# Side-chain replacements in a minibinder against a PTS sugar transporter subunit IIA

Target, PTS sugar transporter subunit IIA from Aerococcus: MNPSFEGLVSYYPIESVKDRFTVYEKFEKVCQKHQIIDKDYRLSNEFLKREEAGDIEIAPGVVMPHWKDSKILESKIIISPLRPSLAKWNEEIDEVVLVIAVIIKENENETTLKQIISFIQALAKEDFINQLLNGEDFEK

Starting design, a minibinder of 63 residues: QKAKKEEEEQLYQLRRLIALAEILLLIFSDISDPEFKKEVKEAIKEFREELERRLKRFKERAQ

This is the structural model for those sequences.
Amino acid sequence: MNPSFEGLVSYYPIESVKDRFTVYEKFEKVCQKHQIIDKDYRLSNEFLKREEAGDIEIAPGVVMPHWKDSKILESKIIISPLRPSLAKWNEEIDEVVLVIAVIIKENENETTLKQIISFIQALAKEDFINQLLNGEDFEK
Amino acid sequence: QKAKKEEEEQLYQLRRLIALAEILLLIFSDISDPEFKKEVKEAIKEFREELERRLKRFKERAQ
Repeated sequence: MNPSFEGLVSYYPIESVKDRFTVYEKFEKVCQKHQIIDKDYRLSNEFLKREEAGDIEIAPGVVMPHWKDSKILESKIIISPLRPSLAKWNEEIDEVVLVIAVIIKENENETTLKQIISFIQALAKEDFINQLLNGEDFEK
Repeated sequence: QKAKKEEEEQLYQLRRLIALAEILLLIFSDISDPEFKKEVKEAIKEFREELERRLKRFKERAQ
């Protein structure tokens, strides 16, 4: 397992978390460490706000928190299998085995936007989601 | 049991398409280049058309 934070897509398995708050805090900390967000930016709080605004579940056991903000310094897609899964995510969502966080910089350049669009179009296909769930070596 | 599984699968497909379209709309708001903006608008249209097709099939089965 090689958690590289270079490029748009990063594979970041998360082990032994007890709740979604911890998952979001790990995203916040790793993004702060790699200068994806400002040190004082509370990305975890923004993901919680996104949950209040609408549904993030895109397949059984797969959630896609997504956020765009001026304090995001670099666009990032984080693919995080949970090992073990969380039996209950929130009041609306039960078991979660895979989290796909989509973090978008404001006024992002065209090349990066095209890469994001390509990834989003791939997610529309059941084959791709099944590959992510099976732990396929997509990061390489 | 088969019909219930198919309905559940179609509901997840609808939820996925909606969430994916939301991201495309977030991106669209930042695009100033007219040719690129047109390209993304077409992608959003394709998602909307697929959503409408799936919703139509879902309504027909509910009747």

The target site has a hydrophobic floor that includes Ile58, Met64, Val102 and a helix face bearing Leu113, Ile117, Ile120, Leu123 and Ala124. Around it lie polar residues such as Arg50, Asp55, Glu57, His66 and Lys68. The binder lays its first helix across this surface, and its second helix adds Phe36 and Phe47.

All structures and binding effects described here are computed predictions, not experimental observations. Each round makes one replacement in the running best, initially the starting design, and is judged against it.

Round 1. The replacement p.Leu20Pro, in the first helix, is expected to hurt and is dropped. Leu20 rests against target Met64, Ile120, Leu123 and Ala124, whereas proline reaches only Ile58 and Met64. Nearby, binder Arg15 loses its salt bridge to target Glu57. Both reduced hydrophobic cover and proline's tendency to distort helices may contribute.

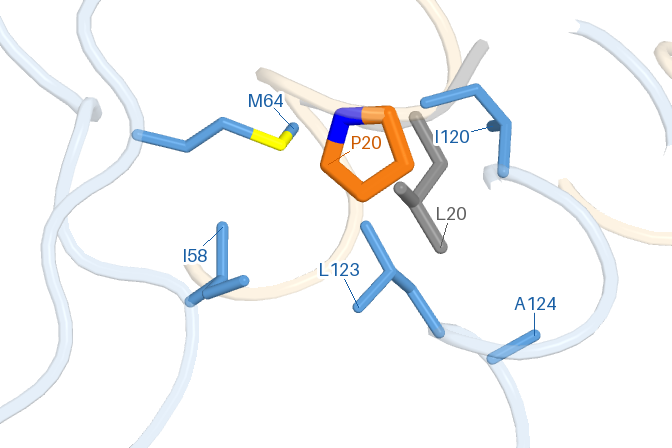
Close-up of p.Leu20Pro, with the old side chain in gray, the new one in orange, and target Ile58, Met64, Ile120, Leu123 and Ala124 in blue. Only one of the repeated predictions is pictured each time, with dashes for its possible hydrogen bonds; the text goes by what most predictions agree on, which may be fewer bonds.

Round 2. With p.Gln13Met, also in the first helix, predicted affinity is higher, and this design becomes the running best. Glutamine has no persistent contact with the target, and methionine only grazes target Ala124 and Glu126. A less polar side chain may suit this rim, but such faint contacts do not explain the gain.

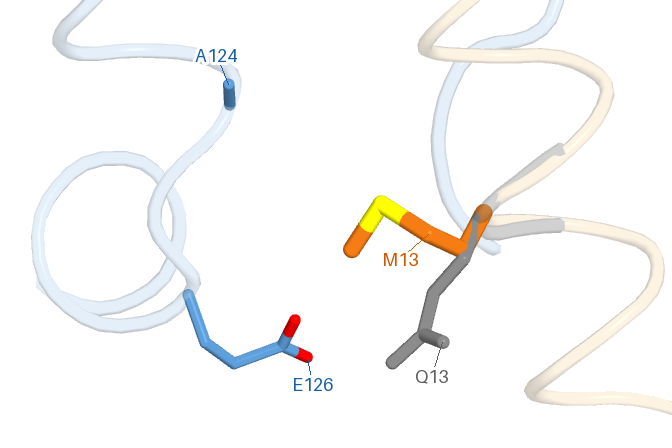
The p.Gln13Met replacement beside target Ala124 and Glu126.

Round 3. In the same helix, p.Ala19Leu is predicted to be tolerated, with no clear gain, and is not kept. Alanine lightly brushes target Ile58, Met64 and His66, while leucine settles against Asp55, Ile56 and Ile58. Binder Leu26 loses its packing against target Lys68, which may offset the added contact.

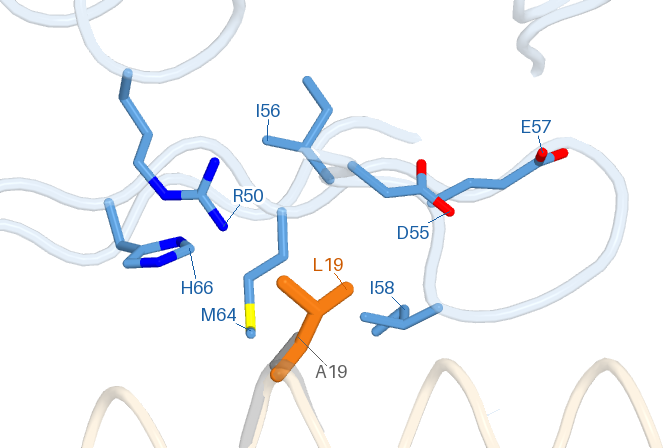
View of p.Ala19Leu with target residues including Asp55, Ile56, Ile58, Met64 and His66.

Round 4. For p.Leu24Phe, the predicted effect is negative, so leucine stays. Either side chain reaches from the first helix to target Ile117 and Ile120, but with phenylalanine present, binder Phe47 loses contact with target Gln121. The larger, rigid ring may crowd a space that leucine already fills.

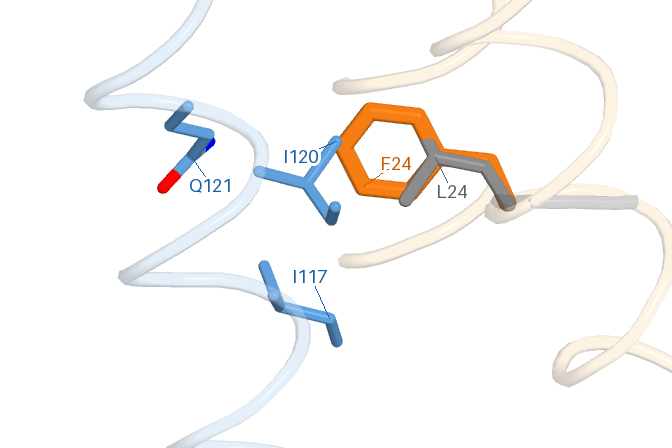
Binder p.Leu24Phe shown against target Ile117, Ile120 and Gln121.

Round 5. On the second helix, p.Phe36Arg is predicted to be damaging and is discarded. Phe36 lies across target Glu110, Leu113, Lys114 and Ile117. Arginine adds a hydrogen bond to the backbone of target Glu108 but gives up Lys114 and Ile117, and binder Leu24 also parts from Ile117. The polar bond apparently cannot compensate for the ring's broad nonpolar contact.

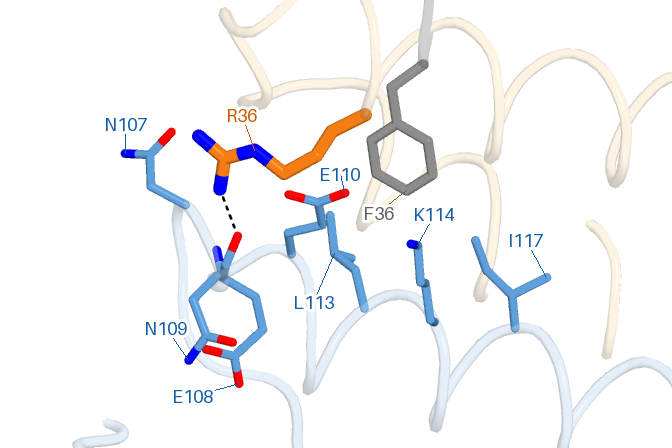
Close-up of p.Phe36Arg among target residues including Glu108, Glu110, Leu113, Lys114 and Ile117.

Round 6. After p.Leu20Glu, predicted affinity is much lower, and the running best stands. Glutamate still meets target Ile120, Leu123 and Ala124 and forms a hydrogen bond with the Ala124 backbone, but it loses Met64. The likely cost is stripping water from a carboxylate in a hydrophobic patch. Like proline, it fails to reproduce leucine's nonpolar fit.

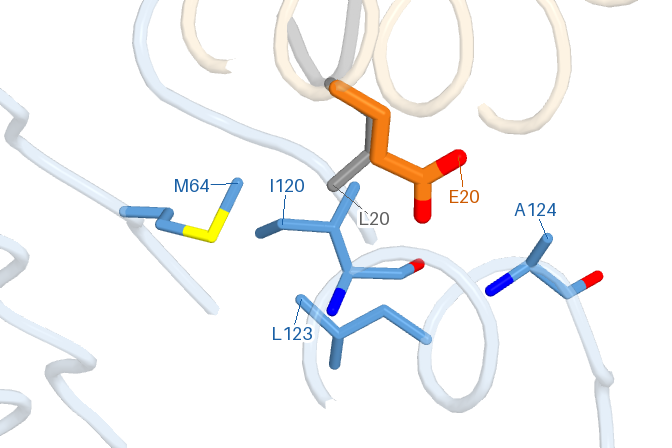
The p.Leu20Glu replacement with target Met64, Ile120, Leu123 and Ala124.

Round 7. The first-helix replacement p.Arg15His is expected to hurt and is not adopted. Arg15 forms salt bridges with target Asp55 and Glu57 and leans on the latter. Histidine, shorter and mostly uncharged at neutral pH, offers only a hydrogen bond to Asp55. This suggests that the acidic edge prefers a positive charge with long reach.

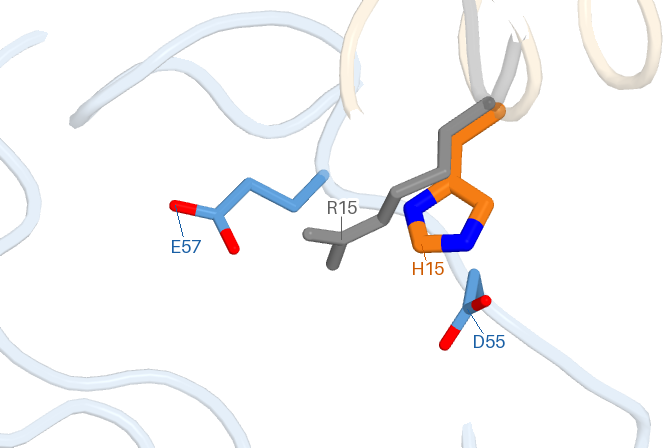
View of p.Arg15His next to target Asp55 and Glu57.

Round 8. For p.Ala43Gln, in the second helix, the predicted effect is about neutral, and alanine is retained. A marginal contact with target Gln121 becomes a hydrogen bond, and binder Leu26 gains target Ile104. However, binder Leu24 and Phe47 lose their packing against target Ile117 and Gln121, respectively, so gains and losses may cancel.

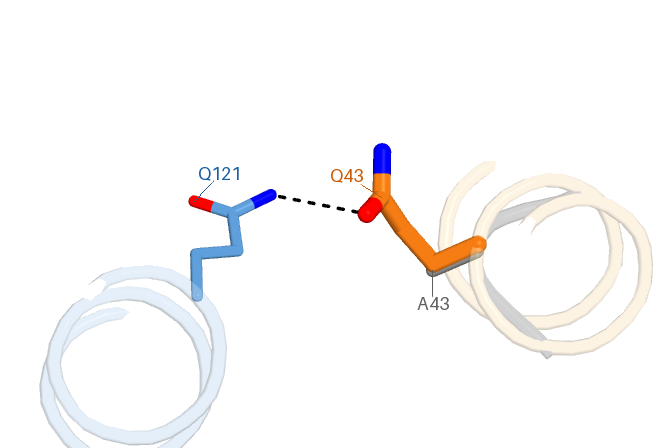
Binder p.Ala43Gln shown with target Gln121.

Round 9. In the first helix, p.Arg16Gln is predicted to be severely damaging and is rejected. Arg16 forms hydrogen bonds with the target backbone at Ile58 and Leu123 and lies against Ile58 and Ile129. Glutamine keeps the Leu123 bond and the Ile58 packing but loses the rest. Arginine's length and guanidinium group seem to let it bridge these separate stretches of the target.

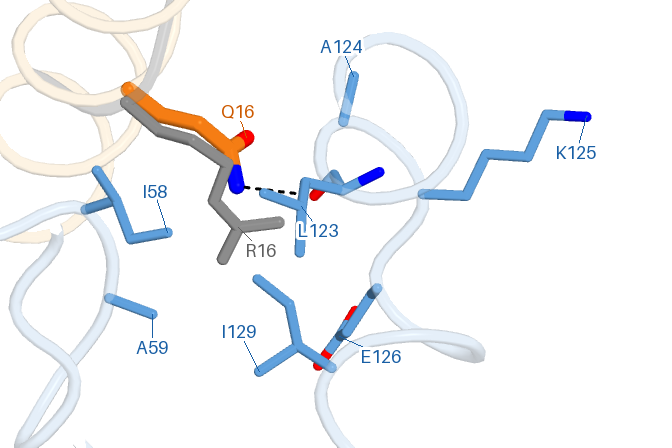
Close-up of p.Arg16Gln with target residues including Ile58, Leu123 and Ile129.

Round 10. The replacement p.Ala43Ile is expected to help and is carried forward alongside Met13. Alanine only skims target Gln121, and isoleucine comes similarly lightly against Ile117 and Gln121. Unlike glutamine at this position, it costs no neighboring contacts. Extra nonpolar bulk beside the target helix may be the benefit, although the contacts are too slight to establish this.

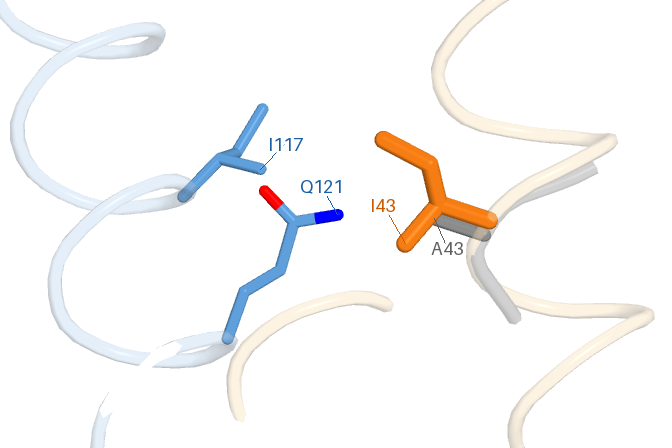
The p.Ala43Ile replacement near target Ile117 and Gln121.

Round 11. With p.Ile23Leu, predicted affinity is essentially unchanged, and isoleucine remains. Both isomers project from the first helix onto target Met64, His66, Val102 and Ile120, suggesting that this pocket accepts either branching pattern. Binder Glu22 loses its hydrogen bond to target His66 without an evident net cost.

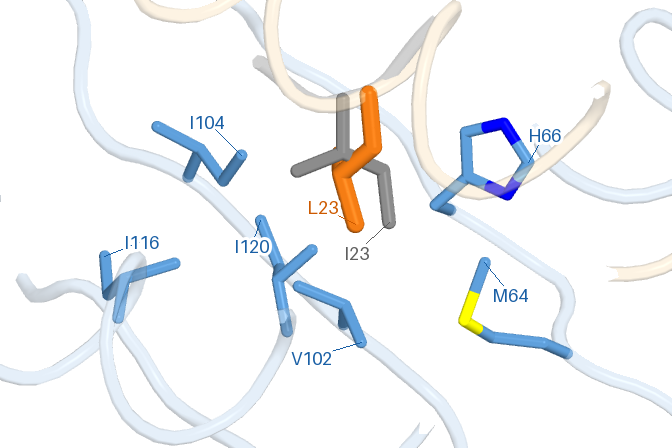
View of p.Ile23Leu among target residues including Met64, His66, Val102 and Ile120.

Round 12. For p.Arg16Ala, the predicted effect is negative, and arginine is kept. In the running best, Arg16 bonds to the target backbone at Ile58, Leu123 and Lys125. Alanine loses these bonds and the Ile129 contact, retaining only packing against Ile58. The penalty is smaller than with glutamine, a difference the contacts do not explain.

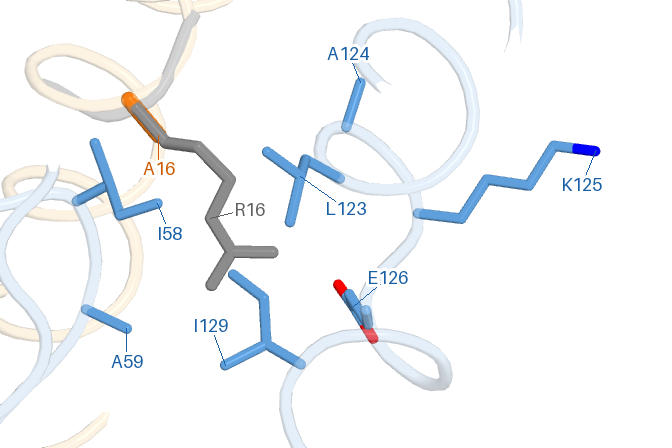
Binder p.Arg16Ala shown with target residues including Ile58, Leu123, Lys125 and Ile129.

Round 13. At the same position, p.Arg16Asp is expected to hurt greatly and is set aside. Like alanine, aspartate touches only target Ile58 and makes none of arginine's backbone hydrogen bonds. Its larger penalty may reflect a negative charge placed near backbone carbonyls and target Glu126, together with aspartate's poor fit to helices.

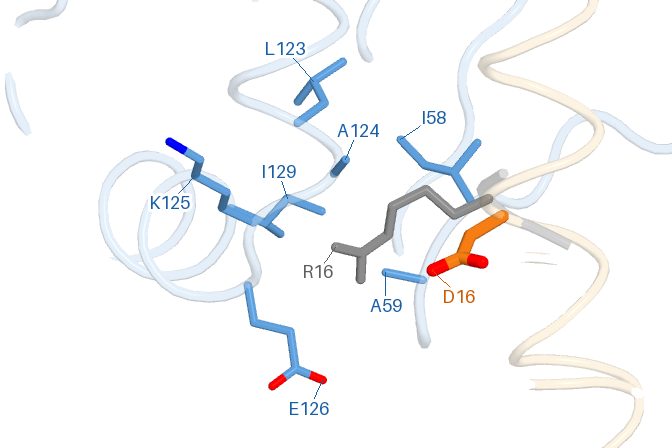
Close-up of p.Arg16Asp with target residues including Ile58, Leu123, Lys125 and Glu126.

Round 14. Repeated with Ile43 now in the binder, p.Ala19Leu again makes little predicted difference and is not retained. Leucine once more trades alanine's glancing contacts for firmer ones with target Asp55, Ile56 and Ile58, and this time binder Glu22 gains packing against target His66. Added contact here does not translate into higher predicted affinity.

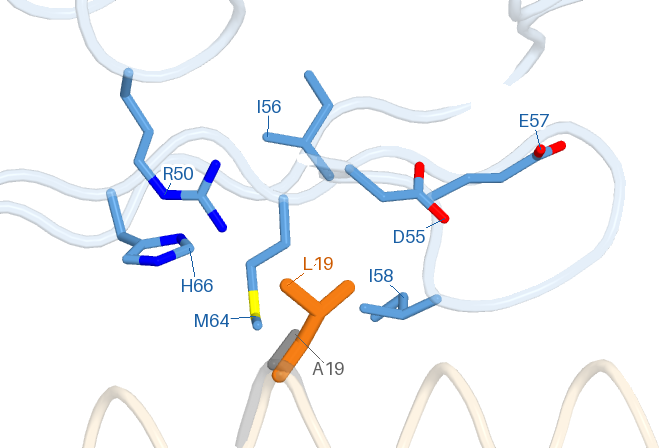
The p.Ala19Leu replacement beside target residues including Asp55, Ile56, Ile58 and His66.

Round 15. The replacement p.Arg15Lys is predicted to be tolerated but brings no advantage, so the running best is unchanged. Lysine preserves the salt bridges to target Asp55 and Glu57, while its packing shifts from Glu57 to Asp55. Taken with the histidine result, this suggests that charge and reach matter more here than the guanidinium group itself.

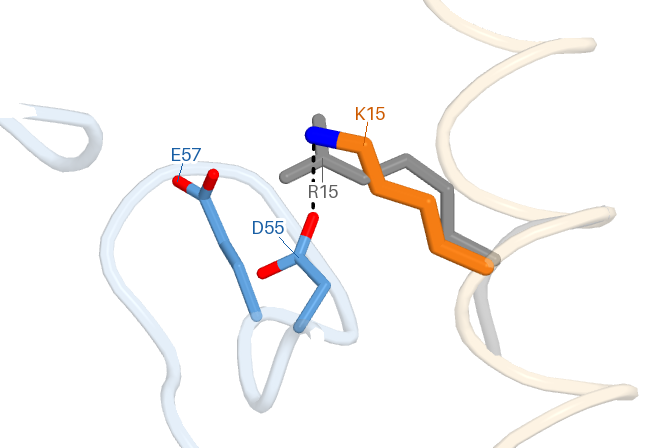
View of p.Arg15Lys with target Asp55 and Glu57.

Round 16. Near the binder's N-terminus, p.Ala3Arg leaves predicted affinity about the same and is not carried forward. Neither side chain maintains contact with the target, probably because this end of the first helix lies outside the interface.

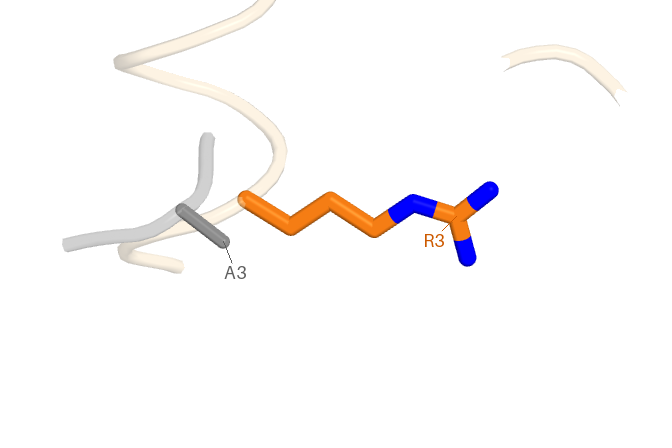
Close-up of p.Ala3Arg, with no target residue near enough to be drawn.

The best design overall carries p.Gln13Met and p.Ala43Ile. It is predicted to be far better than the starting design, and its interface is modelled with confidence.

Final design: QKAKKEEEEQLYMLRRLIALAEILLLIFSDISDPEFKKEVKEIIKEFREELERRLKRFKERAQ

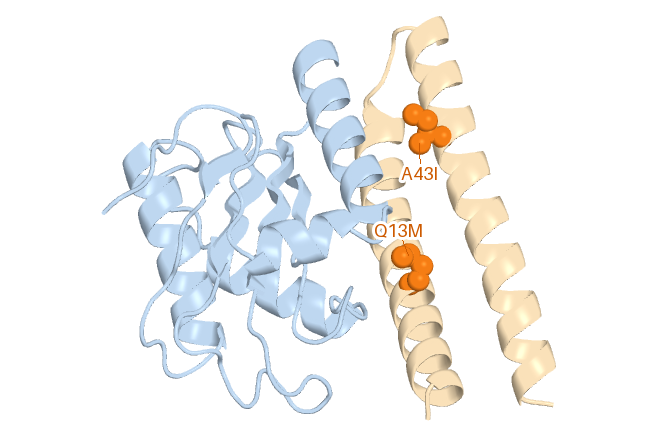
The whole final complex, with the target in pale blue, the binder in pale orange, and the replaced side chains Met13 and Ile43 as orange spheres.

Against this target, the predictions favor a nonpolar binder face flanked by long basic side chains. Binder Leu20, Ile23 and Leu24 cover the hydrophobic floor, with leucine also acceptable at position 23, and Phe36 extends that cover over target Leu113 and Ile117. Binder position 15 suits arginine or lysine opposite target Asp55 and Glu57, while position 16 prefers arginine, with its backbone hydrogen bonds, to every alternative tried. Binder Glu22 and Asp30 pair with target Arg50 and Lys68, although their importance is untested.

The predicted gains come from nonpolar side chains at the binder's margins, methionine at position 13 and isoleucine at 43. The predictions disfavor proline at 20, phenylalanine at 24, arginine at 36, histidine at 15 and alanine at 16, and most strongly glutamate at 20 and glutamine or aspartate at 16.